The starting design was a helical minibinder of 93 residues, set against a mechanosensitive ion channel from Pikeienuella piscinae.

Target sequence, possibly a single domain: MPFSSMGTVQNHSRDWVKIKFTFHVPVETDVEKVRKLVKRVGVELLEDPELEGKFIEPMKSQGAVAIKGQSFEIGVKYMCKPGQQFTIRRKAYAALQQAFRNNGIELHRPSITLDSGDPLGVAPG

Starting binder: SEVEELEEELENLMDERSDLSWELEDAIEKGGDEKFFRLFRRLIRIARGILRRARRIIRAGRSSARLRRRIRFYRRMFRRYRRAYLRLRRRRQ

Predicted structure:
């Protein structure tokens, strides 16, 4: 799984859920190209009939949020109605993978760290 | 070209609007009414800028279904924050 969840924040009285996740690209990657692709996919998801009315804020890139080894860690976020975050995540992951394939963006898989006992870490393969 | 410049400006404004929306939601969550009012006033200015540039792009014959859908979404979201503004204003007796 090339995407790693950064967490979920929700508030019943606000009628929203904030979703953040990350992925990794080589440090040679044009981060601005990635930002534009993520934004384009976010706009396309607004047009998806299955997702109509579910977004409070469309998916967008936060840019590189960290450098880890030879990778940029790219943050992505969206805001949606409670209960809709999982359908959106499934479609967002699929659409991003397709967009990156079609545009030559390589995704690095997080490698196992020296403290590979992290139960929430994303394992290779 | 002038249309390409308008499109770039529009994208920058939409990015600014998005950042502002996240700040507005944080202000609502934290009960920062004065911060919310300040941010909402900024949202009004950004929304006007977006609409002006979108109209010019459409007038120049570069309308797209994507552009029109984005504008409809942003208008809907503006009404959401306007409703929040009215609720918070009533509480500030």

All structures and binding effects here were computed, and only experiments could confirm them.

Along the binder's first helix, E11 and D15 formed salt bridges with target K39, D19 with target K60, and D26 and E29 with target K18. Binder R17 and S21 engaged target E57, while binder W22 lay against target K18, E57, K77, Y78 and M79. From the third helix, F73 and M77 covered a nonpolar patch around target I56.

The first round tried R17F and A84Y on this design, the initial reference. Binder R17 had paired with target E57, while A84 had no lasting contact. The predicted affinity showed a steep decline from the reference. The variant could not be placed reliably, so the lost charge pair was only a plausible cause.

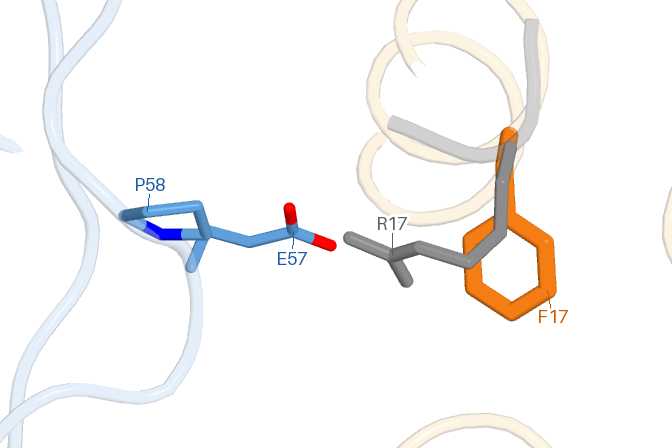
R17F beside target E57 and P58, with the old side chain gray, the new one orange and target residues blue. The close-ups each come from a single predicted structure, whose polar contacts are dashed; a bond that most other predictions lack is treated as absent in the text.

Round two combined D26Y and F73A. Binder D26 had bridged to target K18, and F73 had covered target L46, I56 and P58. When evaluated, the swaps neither helped nor hurt predicted binding, and the reference stayed. Y26 found no partner and A73 reached only target L46. A new hydrogen bond from binder Y81 to target E57 may have offset the losses.

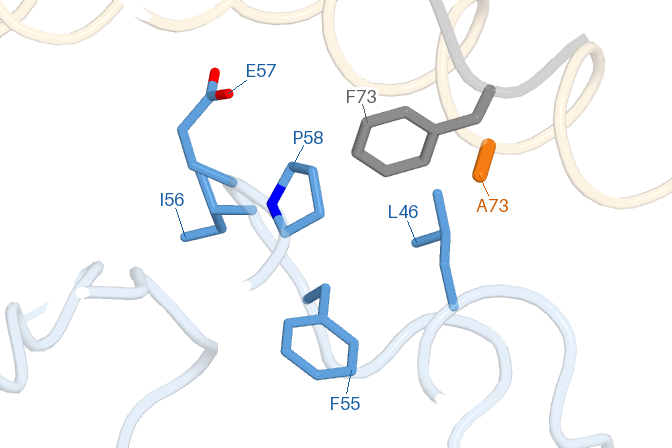
F73A among target L46, F55, I56, E57 and P58.

Round three introduced E7K and R66K. Binder E7 had no stable contact, and R66 had grazed target V43 and E47. Once swapped, the binder was predicted to grip more tightly, and it became the reference. K66 rested against target E47, while K7 stayed free. Lysine may have fitted that acidic edge better, though the charge reversal at position 7 could also have contributed.

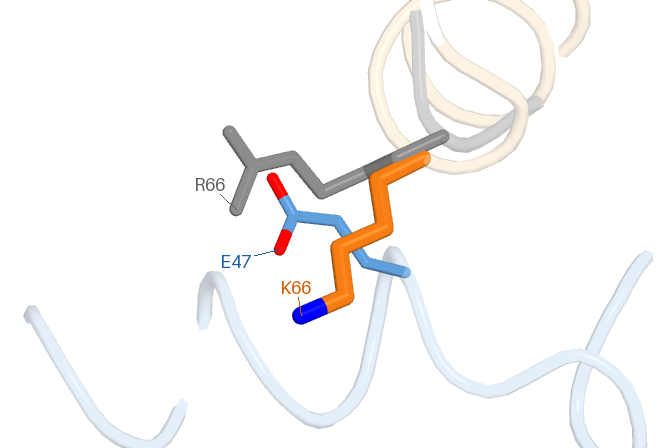
R66K near target E47, with the old binder overlaid on the new pose.

In round four, D15E and S21L altered a salt bridge to target K39 and a hydrogen bond to target E57, respectively. The computed consequence was weakened binding, and both were dropped. E15 kept the bridge, but L21 leaned on target E57 and M79, and the binder shifted. Leucine has no hydroxyl to offer a carboxylate, which may explain the cost.

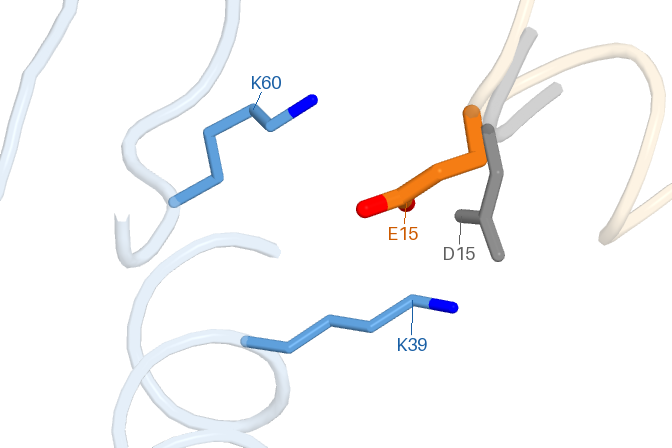
D15E near target K39 and K60, with the old binder overlaid on the new pose.

Round five tested S21P and R70Q. Binder S21 had hydrogen-bonded to target E57, and R70 had touched target V43 and paired with target E47. With these swaps, the complex was expected to form far less readily, so the reference stood. No dependable arrangement emerged. Proline may have disrupted the first helix, although glutamine also removed a charge.

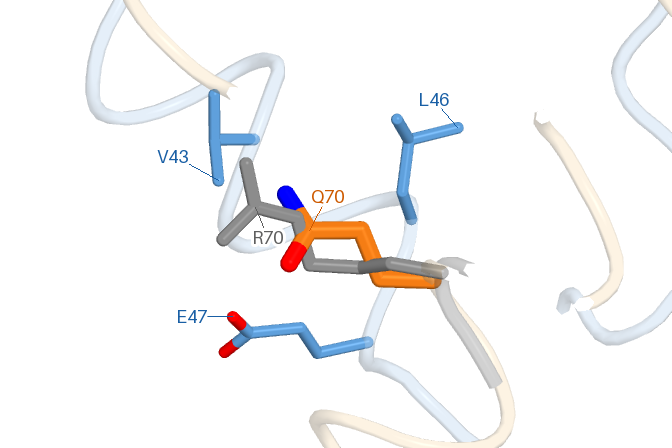
R70Q beside target V43, L46 and E47.

Round six paired R72A with F73N. Binder R72 had bridged to target E52, and F73 had lain across target L46, F55, I56 and P58. Estimated affinity declined from the reference, which was retained. A72 lost its partner, and N73 only brushed target L46, G53 and F55. Giving up a charge pair and nonpolar packing together probably accounted for the decline.

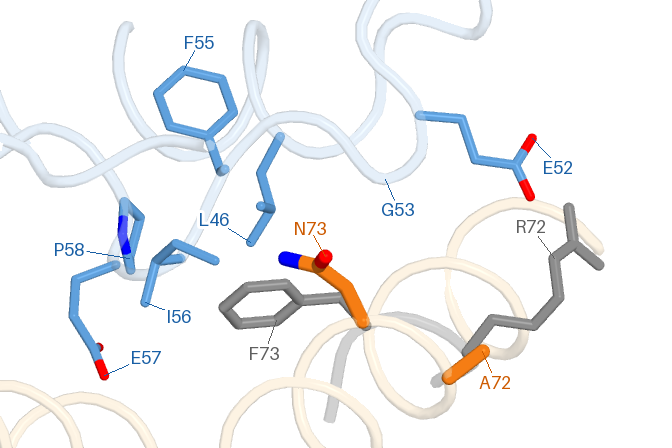
F73N and R72A with target L46, E52, G53, F55, I56, E57 and P58.

Round seven brought E25H and F73D. Binder E25 had touched target M79 while sitting near the like charge of target E57, and F73 had covered the nonpolar patch. On evaluation, the pair helped predicted binding and was carried forward. In a shifted pose, H25 lay against target W16 and M79, binder I28 and E29 gained contacts with that tryptophan, and D73 held nothing. Relieved repulsion and ring packing plausibly outweighed the lost phenylalanine.

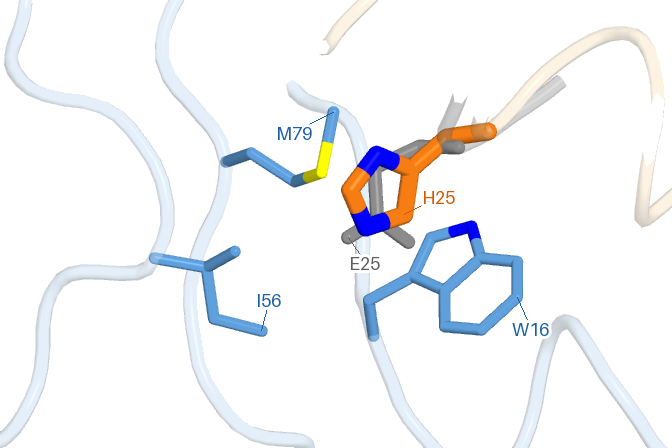
E25H near target W16, I56 and M79, with the old binder overlaid on the new pose.

Round eight tried R17Y and I28F. Binder R17 had bridged to target E57, and I28 had rested on target W16. Once altered, the binder was expected to hold far more loosely than the reference and was set aside. F28 still met target W16, but Y17 had no steady partner, making the missing bridge the likelier cause.

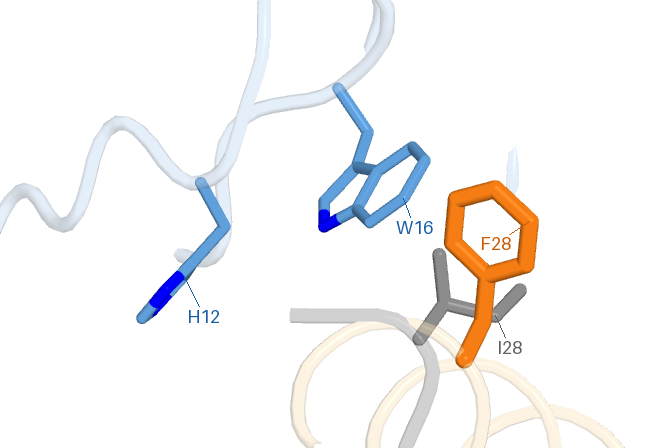
I28F beside target H12 and W16.

Round nine combined R17Y with D26E, at positions that had bridged to target E57 and K18, respectively. The modelled consequence was greatly weakened binding, and neither swap was kept. Y17 only skimmed target E57, and E26 lost its contact despite keeping its charge. The repeated result suggested that neutral tyrosine could not stand in for arginine.

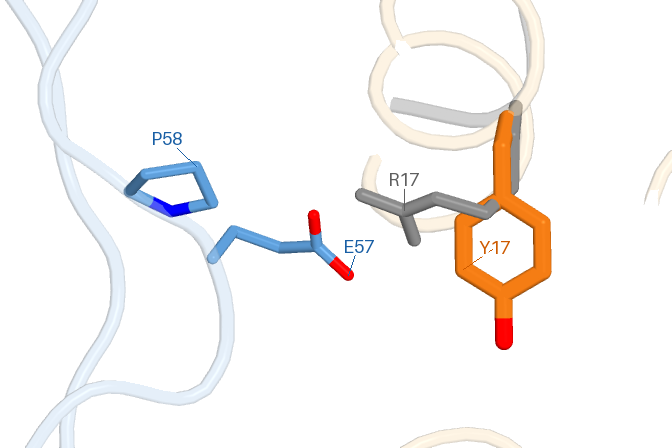
R17Y beside target E57 and P58.

Round ten made G32D, in a binder loop, and D73F. Neither old residue had a persistent target contact. With both swaps, the complex was predicted to form far more readily, giving a new reference. D32 stayed free, while F73 again covered target L46, F55, I56 and P58. Restoring an aromatic ring to this greasy patch, now with H25 in place, probably drove the gain, though a loop effect could not be excluded.

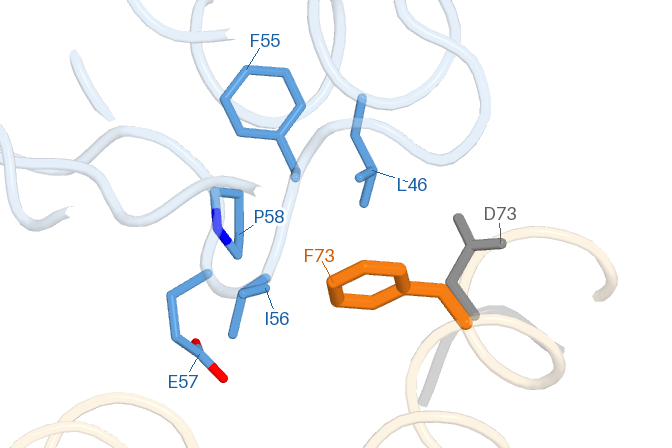
D73F among target L46, F55, I56, E57 and P58.

Round eleven tested S21R and H25T. Binder S21 had hydrogen-bonded to target E57, and H25 had lain on target W16 and M79. Predicted affinity fell far below the reference, which stayed. R21 touched target E57 without that bond, while T25 kept its neighbors and hydrogen-bonded to target K18. Binder F73 lost target F55 and I56, so the bulky arginine may have disturbed the wider fit.

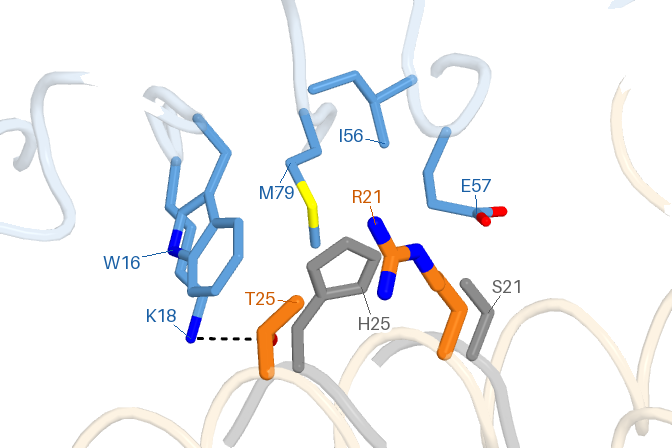
H25T and S21R with target W16, K18, I56, E57 and M79.

Round twelve introduced R17S and R70K. Binder R17 had paired with target E57, and R70 had touched target V43. Evaluation showed that the swaps badly hurt computed binding, and they were discarded. K70 preserved its contact, whereas S17 made none and binder M77 left target I56. Serine presumably lacked the reach and charge needed at position 17.

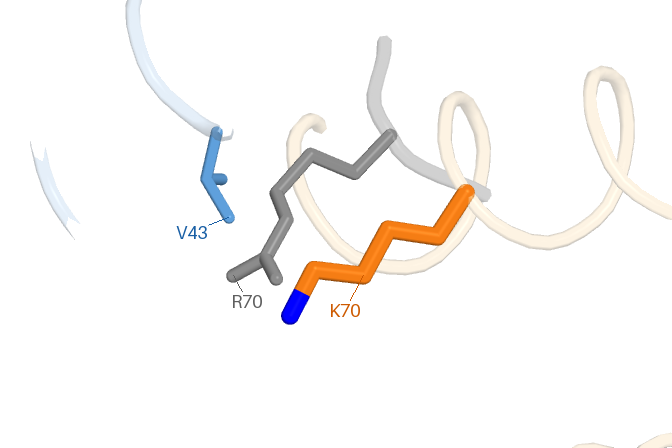
R70K beside target V43.

Round thirteen restored starting residues through H25E and K66R. Binder H25 had contacted target W16 and M79, and K66 target E47. Once reverted, the binder was predicted to grip far more loosely, leaving the reference unchanged. E25 kept the same neighbors and R66 even gained a bridge to target E47, but binder I28 and E29 lost contacts with target W16. Histidine may therefore have helped by positioning nearby residues.

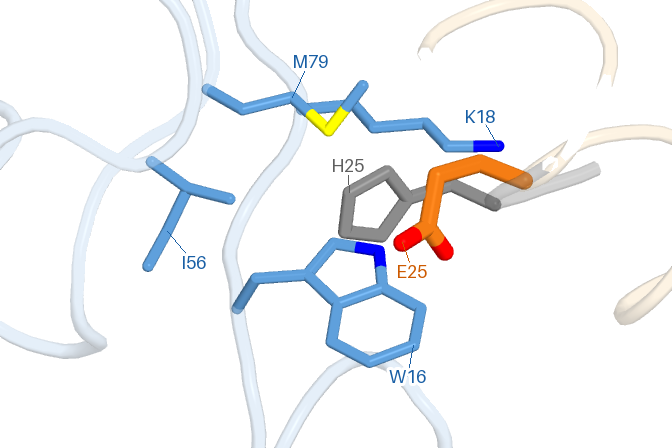
H25E among target W16, K18, I56 and M79.

In round fourteen, E11D and I28V shortened side chains that had met target K39 and W16, respectively. The predicted consequence was preserved binding, and the reference was not replaced. D11 kept the salt bridge and V28 the packing, suggesting that both sites tolerated a shorter residue of similar chemistry.

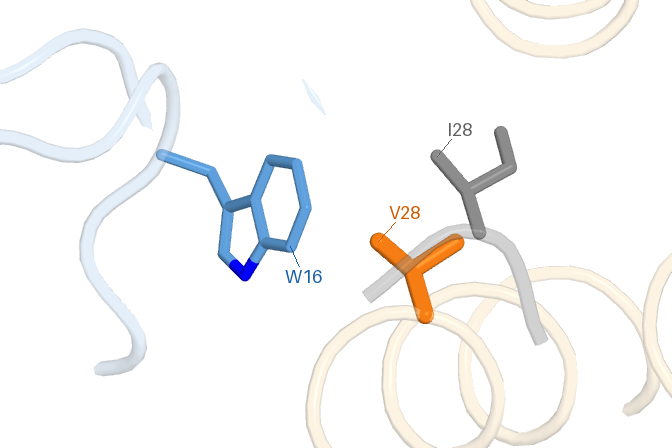
I28V beside target W16.

Round fifteen combined W22E and R80I. Binder W22 had spread across the target's strands, while R80 had lightly brushed target D15, W16 and I56. With these swaps, the complex was expected to form less readily, and they were dropped. E22 bridged to target K60 and K77, I80 had no partner, and the binder shifted, separating its E11 from target K39. New charge pairs apparently could not replace broad aromatic packing.

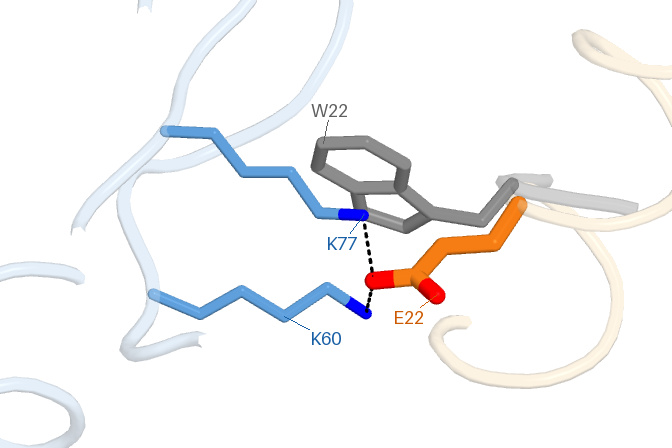
W22E near target K60 and K77, with the old binder overlaid on the new pose.

Round sixteen tried I28L and I44L. Binder I28 had rested on target W16, while I44, in the second helix, had no regular contact. Estimated affinity improved over the reference, and both were kept. L28 stayed on target W16, and both it and binder E29 gained backbone hydrogen bonds with target R14. Leucine may have let this end of the helix settle closer, although the share due to I44L was unknown.

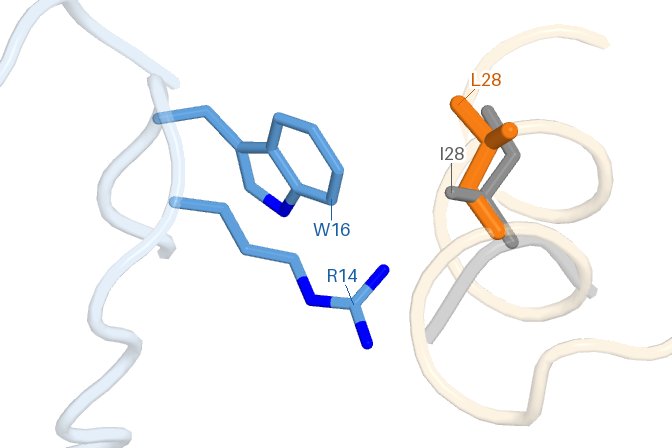
I28L beside target R14 and W16.

That design was the best overall, carrying E7K, E25H, I28L, G32D, I44L and R66K. Its interface was modelled with confidence, and it was predicted to bind far better than the start.

Final binder: SEVEELKEELENLMDERSDLSWELHDALEKGDDEKFFRLFRRLLRIARGILRRARRIIRAGRSSAKLRRRIRFYRRMFRRYRRAYLRLRRRRQ

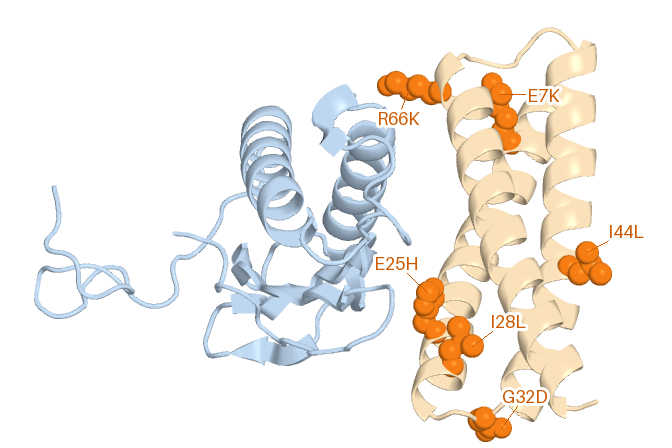
The final complex, with the target pale blue, the binder pale orange and side chains that differ from the start as orange spheres.

Because swaps always came in pairs, the preferences at single positions remained inferences. On the binder's first helix, the predictions favored a long positive side chain at 17 and a small hydrogen-bond donor at 21, both facing target E57. They also favored tryptophan at 22 across the target's strands, histidine at 25 against target W16 and M79, and an aliphatic residue at 28, with leucine in the best design. Acidic residues at binder 11, 15, 19 and 29 complemented the target's lysines. On the third helix, the favored design placed phenylalanine at 73 over target L46, F55 and P58, although other changes could apparently offset its loss, and lysine at 66 beside target E47.

The predictions disfavored designs that removed the charge of binder R17, put bulk or proline at 21, replaced H25 with glutamate or threonine, or traded W22 for an acid. An added salt bridge did not ensure better predicted binding when packing was lost elsewhere.